The target was a Streptomyces Cu-Zn superoxide dismutase, or possibly one domain of it: MTAEGGDGEIREQDMVAAGTFVRAVGAVAGAAALVMLTGGASGAREVTAAEGVGAASRAGDVRGGGVWMRAQGSFAPPNAFVPSSAVTYAMDRVPAAAGIEIGQHSDESGTAVWARLSGLVPNRAYGMHVHTSPCGADPKAAGPHYQHRAEGHADPANEVWLDFRTDGEGNGESWVLHDWSFREGGARSVVIHDEQGGAGDRLACFTVPFGSYGRG

The starting binder was a nanobody of 121 residues: QVQLVESGGGLVQAGGSLRLSCTASGYISSSDQYAWYRQAPGKERELVAAITGNDKAAYADSVKGRFTISRDNTKNTVSLQMDSLKPEDTAVYYCNAARLYMDSDRIESFWGQGTQVTVSS

Modelled complex:
Amino acid sequence: MTAEGGDGEIREQDMVAAGTFVRAVGAVAGAAALVMLTGGASGAREVTAAEGVGAASRAGDVRGGGVWMRAQGSFAPPNAFVPSSAVTYAMDRVPAAAGIEIGQHSDESGTAVWARLSGLVPNRAYGMHVHTSPCGADPKAAGPHYQHRAEGHADPANEVWLDFRTDGEGNGESWVLHDWSFREGGARSVVIHDEQGGAGDRLACFTVPFGSYGRG
Amino acid sequence: QVQLVESGGGLVQAGGSLRLSCTASGYISSSDQYAWYRQAPGKERELVAAITGNDKAAYADSVKGRFTISRDNTKNTVSLQMDSLKPEDTAVYYCNAARLYMDSDRIESFWGQGTQVTVSS
């Protein structure tokens, strides 16, 4: 049995693409907060209802010479009655209902990815990286780190590292800029790790529809 | 308005070292990302090294193990230590700062004027 109380604004098709549609999106996300991405690169945020549904479905829109995406979720364990695109495997370190927001902007100059987190353990370092596959109940479902070039080792220049430290309220932020773009369909999730850097157990995963800018 | 001023360029023999420094003035955020780019005559400008607000450094393959980027937020400086220099490292080196405005999804970029590095044999 699935209770949809907190996730009422997320459509079911977003559950498949970005995992379970959560309540945070429905309250305001179907409105302006999820749908508008505005930047100096002349991108526009049209993340609306996902192809429905607002947020994740607008990821990858090409406009003004760029690709914009924003997604947000609320973590839940894999066996929760209320499904979520944000899954925690370690509730003592990524509590249920902790929040995550991911943004992307890609254009001819490169790709920026940012993250904003809330409700995590205060004053704690976390690793966070972009991965190749959507989240599942098994932490391994997300696949390996996304690599721009195929390599046998972890490398911050070749991957998307969003390592961060939380403040005294359990909030964290991170962003990174690269001069390359994601391959089409190649980046599908963000994984929070127990340690910063290229190692550490997978604590949580958020399915994100990163877009690609087609001038590789 | 952020202004970036590079220093430390010059002429050096192959195998030698130089340390570039970039001083930022104006409003500076610890979350800003800094980078060094370089451009040789007739070539496209290329990324050399970058460092995030969380001190994660990334390097181009051609400089890994020879160059080290670092930042000092108390002095608003970013530095590039360049060791084992080769003639192919000859270029104008540019300091870059990038600032993300998450709520508006806007990236603002600031560039220095460049400093010449010439590596002779």
């Amino acid at each position: 049995m699935t209770a949809e109380g907190g996730d009422g604004e997320i459509r079911e098709q977003d559950m498949v693409a970005a995992g379970t549609f959560v309540r945070a999106v429905g309250a305001v996300a179907g409105a302006a907060a999820l749908v508008m991405l505005t930047g100096g690169a002349s991108g526009a945020r049209e993340v609306t209802a996902a192809e429905g549904v607002g947020a994740a479905s607008r990821a990858g829109d090409v406009r003004g010479g760029g690709v914009w995406m924003r997604a947000q979720g609320s973590f839940a364990p894999p066996n929760a009655f209320v499904p979520s695109s944000a899954v925690t495997y370690a509730m003592d370190r990524v509590p249920a209902a902790a929040g995550i927001e991911i943004g992307q902007h890609s254009d001819e100059s490169g790709t920026a990815v940012w993250a904003r987190l809330s409700g995590l353990v205060p004053n704690r370092a976390y690793g966070m990286h972009v991965h190749t596959s959507p989240c599942g109940a098994d932490p391994k479902a997300a696949g390996p780190h996304y690599q721009h070039r195929a390599e046998g080792h972890a490398d911050p220049a070749n991957e998307v590292w969003l390592d961060f430290r939380t403040d005294g309220e359990g909030n964290g932020e991170s962003w990174v800029l690269h001069d390359w773009s994601f391959r089409e369909g190649g980046a599908r999730s963000v994984v929070i790790h127990d340690e910063q850097g290229g190692a550490g157990d997978r604590l949580a995963c958020f399915t994100v529809p990163f877009g690609s800018y087609g001038r590789g | 308005q952020v202004q970036l001023v590079e220093s430390g360029g010059g002429l050096v023999q192959a195998g030698g070292s130089l340390r570039l420094s970039c001083t930022a003035s104006g409003y500076i955020s610890s979350s800003d990302q800094y980078a060094w780019y370089r451009q040789a005559p007739g070539k496209e400008r290329e990324l050399v090294a970058a460092i995030t607000g969380n001190d994660k450094a990334a390097y181009a393959d051609s400089v890994k193990g020879r160059f080290t980027i670092s930042r000092d937020n108390t002095k608003n400086t970013v530095s590039l230590q360049m060791d084992s220099l080769k003639p192919e490292d000859t270029a104008v080196y540019y300091c870059n700062a990038a600032r993300l405005y998450m709520d508006s999804d806007r990236i603002e970029s600031f560039w220095g004027q460049g400093t010449q590095v010439t590596v002779s044999s």

Residues were numbered sequentially along each chain, not by an antibody scheme. All structures and outcomes were computed predictions, with no measured affinities behind them.

The site on the target combined strands and loops. The strands displayed Trp68, Trp114 and Trp175 among charged residues such as Arg70, Arg116 and Glu173, while the loops supplied Arg149, Asp155, Pro156, Ala157, Trp161 and Asp163. The nanobody began with CDR1 against Trp175, CDR3 across the strand tryptophans and CDR2 near Asp163 and Ala157. Its framework residues Asp61 and Lys64 formed salt bridges with target Arg149 and Asp155, respectively. Each new design was made from the incumbent, the best so far, and compared with it.

The first design combined N54Y, L100V and R106G, and scored far below the starting nanobody. In CDR2, Asn54 had hydrogen-bonded to target Ser174 and the backbone of Asp163. In CDR3, Leu100 had rested on target Trp114 and Trp175, while Arg106 had no lasting partner. A bulky tyrosine may have crowded a small polar site, and valine may have covered the rings less well, but the mutant could not be placed reliably enough to tell.

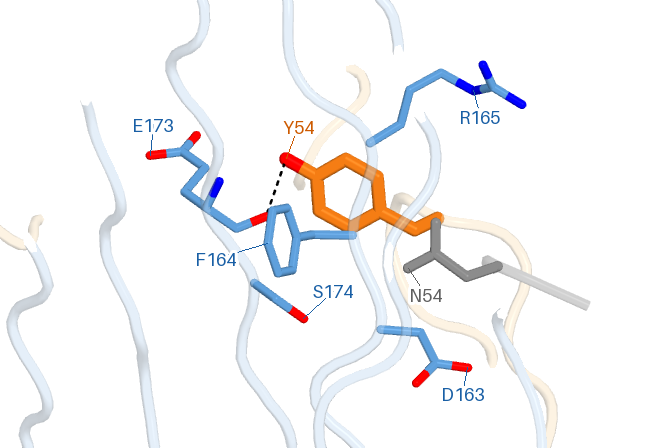
N54Y is shown near target Asp163, Glu173 and Ser174, with the old side chain gray, the new one orange and target residues blue, as in every close-up. Dashes in these pictures mark polar contacts in a single prediction; only those that persist from model to model count as bonds in the text.

With L100I and D105L in CDR3, predicted affinity decreased. Ile100 met the same tryptophans as leucine had. Asp105 had lain against target Trp68, formed a salt bridge with Arg70 and hydrogen-bonded to Trp114; leucine offered only nonpolar contact with the rings. The nanobody shifted, and the backbone of its Asp103 bonded to Arg70. Either substitution may have fitted poorly, despite suiting an aromatic surface chemically.

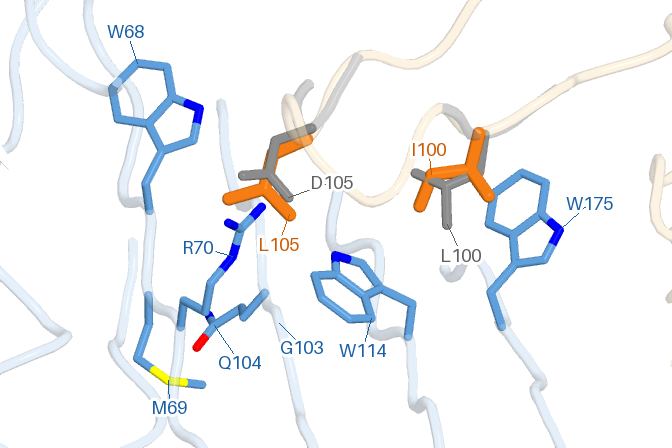
L100I and D105L are shown with target Trp68, Arg70, Trp114 and Trp175.

The design carrying S31T and D105F also scored below the incumbent. Thr31 in CDR1 kept the backbone hydrogen bond to target Trp175 and added contact with Glu173. Phe105 spread over target Trp68, His105, Ala112 and Trp114, among others. As the binder moved, CDR3 gained further contacts, but Ala58 left target Ala157 and the framework salt bridges broke. Better packing at one end may have been paid for at the other.

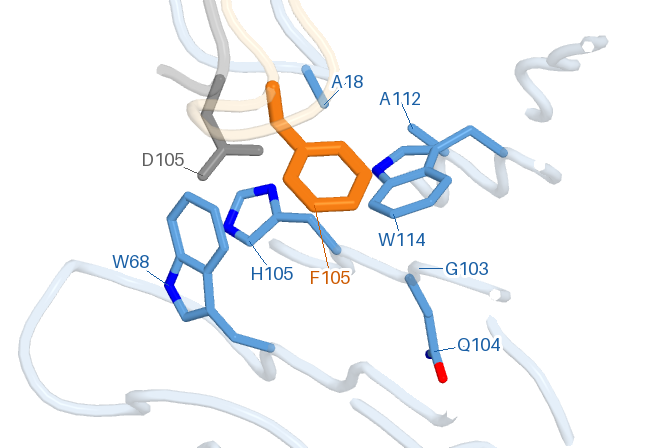
D105F is shown among target Trp68, His105, Ala112 and Trp114, with the old binder laid onto the new pose.

Pairing R99Y with D105A decreased predicted affinity sharply. Arg99 in CDR3 had only grazed target Trp175, and alanine could not reproduce the polar bonds of Asp105. No dependable binding geometry emerged, so the loss could not be traced to either mutation.

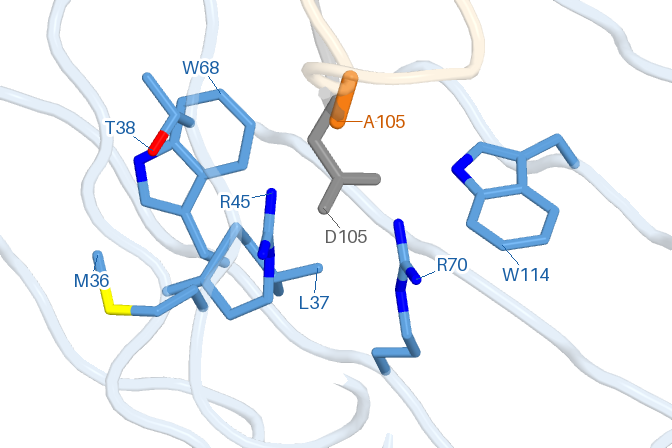
D105A is shown near target Trp68, Arg70 and Trp114, with the variant laid onto the earlier design's pose.

S104T and R106E together scored below the incumbent. Neither original CDR3 residue had a persistent target contact. Afterwards Thr104 just reached target Arg70 and Glu106 remained free, yet the nanobody bound in a different orientation. Local contacts did not explain the decrease.

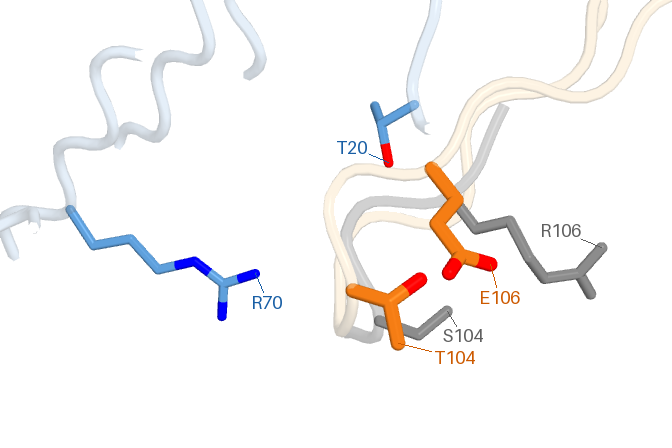
S104T and R106E are shown with target Thr20 and Arg70, the old binder laid onto the new pose.

With A58S and S109H, predicted affinity increased. In CDR2, Ser58 kept alanine's contact with target Ala157 and extended it to Pro156. In CDR3, His109 brushed target Leu177, where serine had made no regular contact. The binder shifted, and its Asp105 gave up the Arg70 salt bridge and settled against target His105. Modest additions on either side of the site may have improved the fit. This design became the incumbent, carrying both mutations forward.

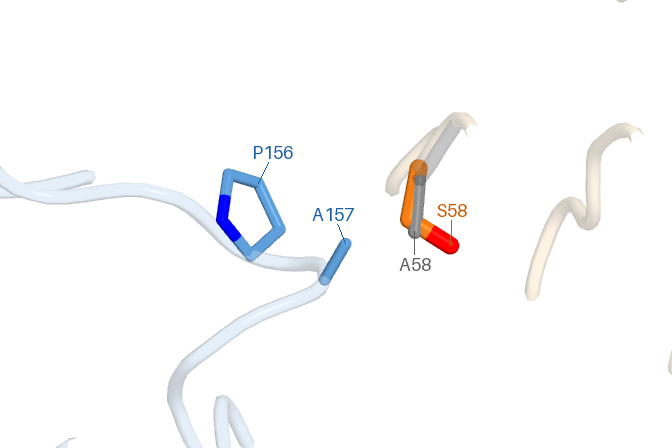
A58S is shown beside target Pro156 and Ala157, with the old binder laid onto the new pose.

The next design, Y59W with S104R, scored far below the new incumbent. Trp59 in CDR2 skimmed target Ala157 as tyrosine had, and position 104 exchanged a marginal contact with target Arg70 for one with Gly19. Asp105 recovered its salt bridge, but binder Lys56 lost target Gln196 and Ser58 lost Pro156. The larger side chains may have unseated CDR2 while contributing little themselves.

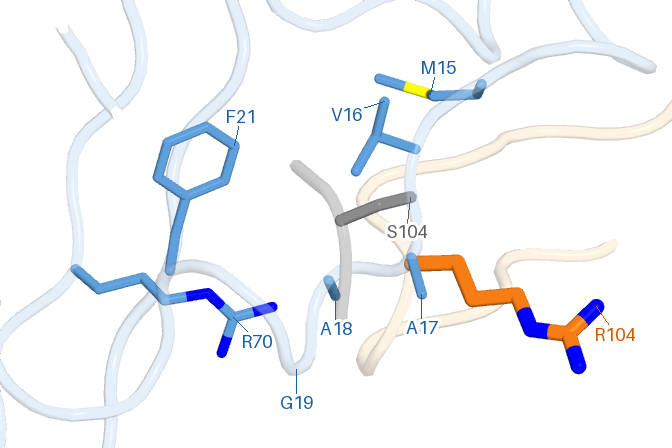
S104R is shown near target Ala18, Gly19 and Arg70.

Combining I28T, S104T and D105G left predicted affinity essentially unchanged. Position 28 in CDR1 stayed clear of the target. Thr104 and Gly105 lightly touched target Trp68 and His105, and the aspartate's hydrogen bond to His105 disappeared. Binder Ile107 gained target Leu177, while Asp103 lost its salt bridge with Arg116. The incumbent stayed, although the Asp105 side chain now looked dispensable.

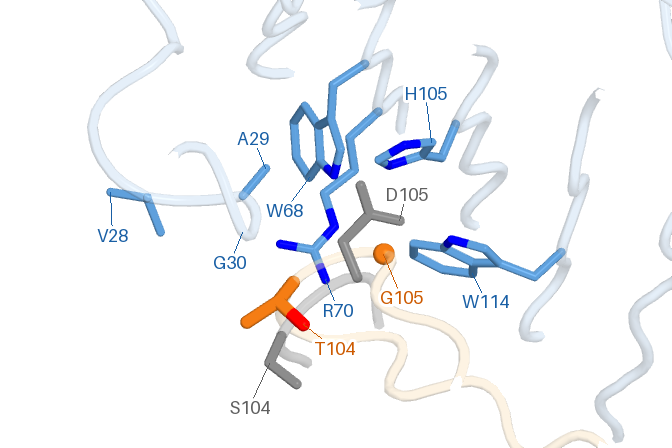
S104T and D105G are shown with target Trp68, Arg70, His105 and Trp114.

A design with A57P, I107V and E108Y scored below the incumbent. Pro57 in CDR2 was, like alanine, only on the fringe of target Pro156. In CDR3, shortening Ile107 to valine preserved contact with target Trp175 but lost Ala112, and Tyr108 merely grazed Gln13. Binder Asp105 regained its bonds to Arg70 and Trp114, which evidently did not guarantee a better design. No single cause stood out.

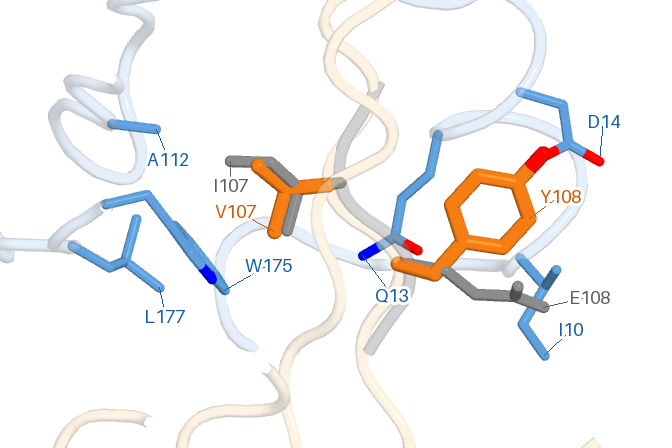
I107V and E108Y are shown with target Gln13, Ala112, Trp175 and Leu177, the old binder laid onto the new pose.

Q33F with Y59H produced a large decrease in predicted affinity. Gln33 in CDR1 had both lain against target Trp175 and hydrogen-bonded to its backbone, whereas phenylalanine could only pack. His59 remained at the edge of target Ala157. The nanobody adopted another orientation, perhaps because the glutamine amide had helped to align it, though the histidine could also have contributed.

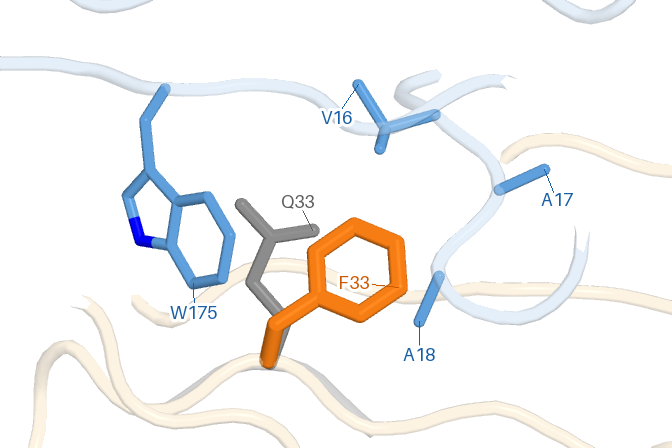
Q33F is shown beside target Trp175, with the old binder laid onto the new pose.

The combination of S30D and R99I scored far below the incumbent. Position 30 in CDR1 had no stable partner before or after, and Ile99 touched target Trp175 as faintly as arginine had. The binding mode nevertheless changed. The contacts gave no explanation, although Arg99 might have supported the shape of CDR3 from within the nanobody.

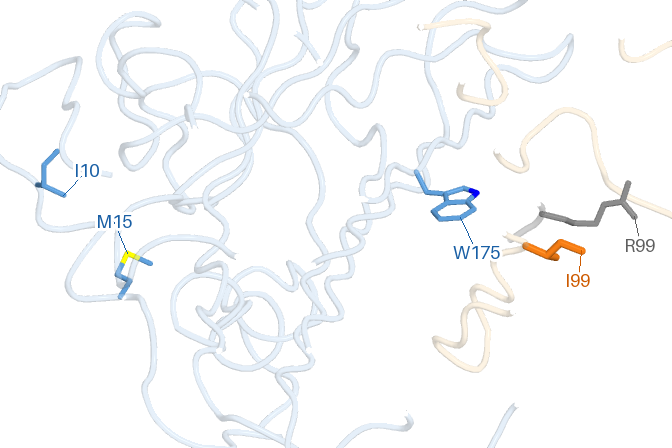
R99I is shown with target Ile10, Met15 and Trp175.

When S104T and D105G were joined by I107V, predicted affinity increased. Thr104 made no lasting contact, Gly105 scarcely reached target His105, and Val107 lay on target Trp175 and Leu177, where isoleucine had met Ala112 and Trp175. The gain came although binder Met102 lost its backbone bond to Arg70 and Asp103 its salt bridge with Arg116.

The same mutations at 104 and 105 had been neutral alongside I28T, while I107V had appeared in a lower-scoring design. The benefit therefore seemed to depend on the combination, perhaps because a flexible glycine let valine settle on the hydrophobic patch. All three mutations passed into the new incumbent.

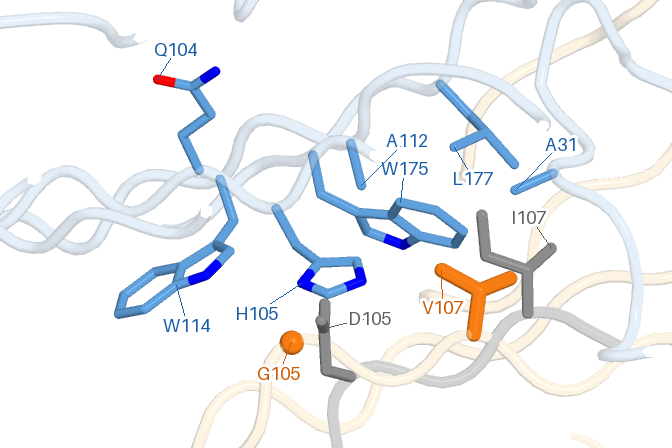
D105G and I107V are shown with target His105, Trp114, Trp175 and Leu177.

Y27D with Y59L scored about level with the incumbent, which was retained. Position 27 in CDR1 stayed off the target, and Leu59 skimmed target Ala157 much as tyrosine had. A shift brought binder Asp61 near the like-charged target Glu151, without evident net cost. Neither tyrosine appeared essential in this background.

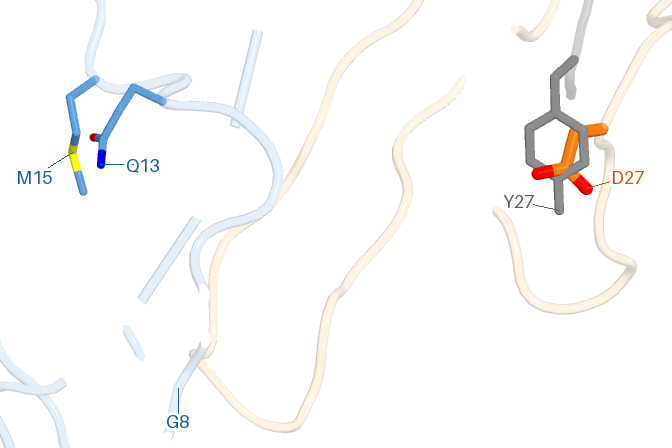
Y27D is shown with target Gly8, Gln13 and Met15.

The reversions S58A and H109S decreased predicted affinity. Ala58 still met target Pro156 and Ala157, but Ser109 lost the light touch on Leu177, and binder Asp103 recovered its salt bridge with Arg116. The result supported the value of Ser58 and His109 as a pair, without separating their contributions.

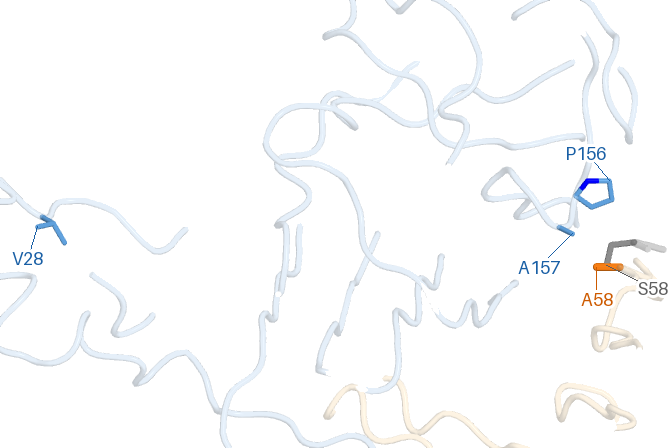
S58A is shown beside target Pro156 and Ala157.

L100V and Y101F together scored far below the incumbent. Val100 still contacted target Trp114 and Trp175, and position 101 had no consistent partner with or without its hydroxyl. The backbone of Met102 gained bonds to target Arg70 and Trp114, but binder Val107 came off Trp175 and Lys56 stopped packing against Gln196. Valine and isoleucine both branch next to the backbone, and leucine's shape may have suited the tryptophans better, although position 100 was never changed alone.

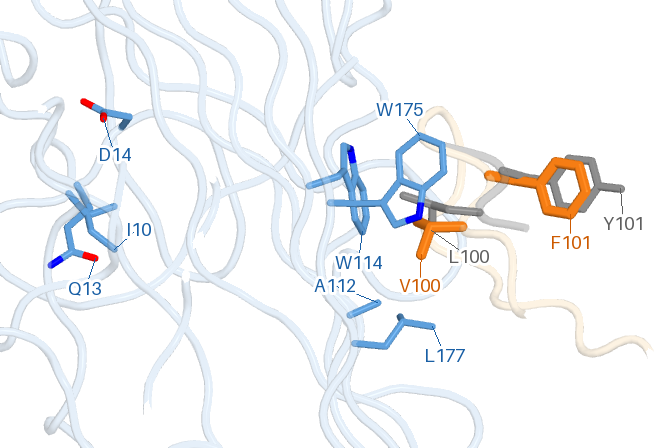
L100V and Y101F are shown with target Trp114, Trp175 and Leu177.

With K56V and A57P in CDR2, the design scored above the incumbent. Lys56 had formed a salt bridge with target Asp163 and a hydrogen bond with Gln196. Valine instead nestled against Pro156, Trp161 and Asp163, while Pro57 stayed peripheral to Pro156. Binder Asn54 lost its original hydrogen bonds and now bonded to the backbone of target Glu173. Covering nonpolar rings may have been worth more than an ion pair competing with water, and proline may have stiffened the loop. Both mutations were kept in the new incumbent.

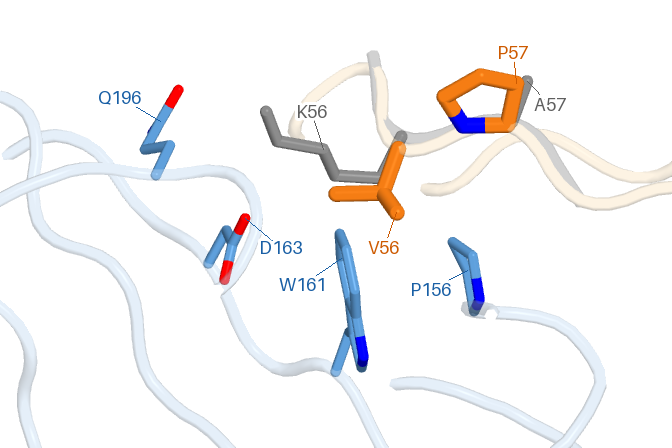
K56V and A57P are shown with target Pro156, Trp161, Asp163 and Gln196.

Predicted affinity decreased steeply with V56L, A98K and R99S. Leu56 reached only target Pro156, losing Trp161 and Asp163. In CDR3, Lys98 put a long, charged side chain against target Trp175 where a methyl group had been, and Ser99 remained marginal to that ring. The nanobody took up a different orientation, which could have reflected crowding at 56 or 98, or the removal of Arg99.

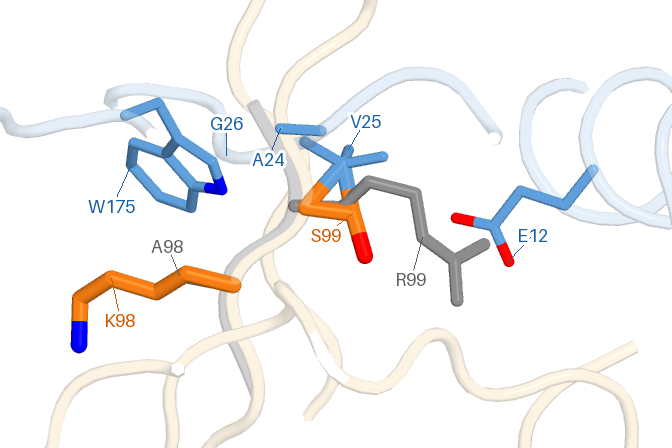
A98K and R99S are shown with target Trp175, the old binder laid onto the new pose.

The design combining N54R and R99W scored far below the incumbent. Arg54 kept asparagine's packing against target Asp163 and Phe164, but lost the bond to the Glu173 backbone and formed no salt bridge despite the nearby acids. Trp99 hardly engaged target Trp175. Every design that replaced Asn54 or Arg99 had fared much worse, though always with another mutation present.

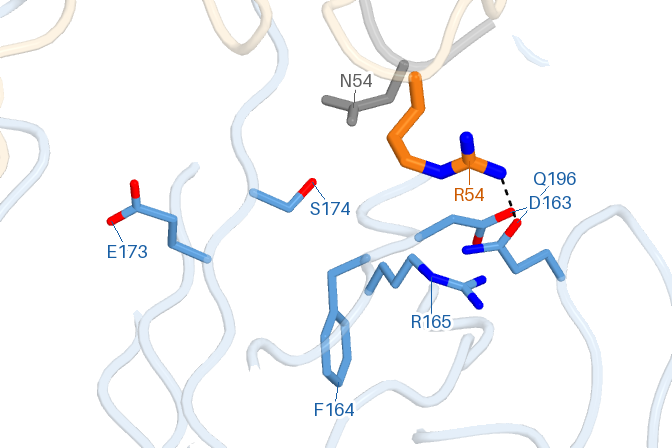
N54R is shown among target Asp163, Phe164, Glu173 and Ser174.

The best design overall thus carried K56V, A57P, A58S, S104T, D105G, I107V and S109H. It scored far above the starting nanobody, and its interface was predicted with confidence. Its sequence was: QVQLVESGGGLVQAGGSLRLSCTASGYISSSDQYAWYRQAPGKERELVAAITGNDVPSYADSVKGRFTISRDNTKNTVSLQMDSLKPEDTAVYYCNAARLYMDTGRVEHFWGQGTQVTVSS

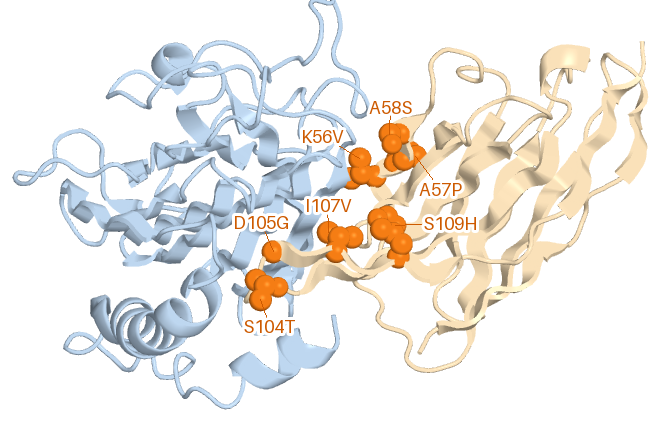
The final complex is shown with the target pale blue, the binder pale orange and side chains that differ from the start as orange spheres.

The predictions favored a binder built around target Trp175 and Trp114. Trp175 took a backbone hydrogen bond from binder Ser31 and was covered by Gln33, a small Ala98, Leu100 and Val107, which also reached target Leu177. Leu100 and the flexible, nonpolar Met102 covered Trp114. At the target loops, the preferred CDR2 had a compact hydrophobic residue at 56 against Pro156 and Trp161, followed by proline and serine, with a small hydrogen-bonding side chain at 54. Framework Asp61 and Lys64 complemented target Arg149 and Asp155. In CDR3, Thr104 and Gly105 were favored together with Val107, and His109 in company with Ser58.

Since mutations always came in groups, the cautions were inferences. The predictions argued against bulky residues at 54, 98 and 105, valine or isoleucine at 100, phenylalanine at 33, and replacing Arg99 merely because it made little contact. They also gave little reason to preserve salt bridges from the CDRs, since each improvement gave one up while the packing on the target's tryptophans remained.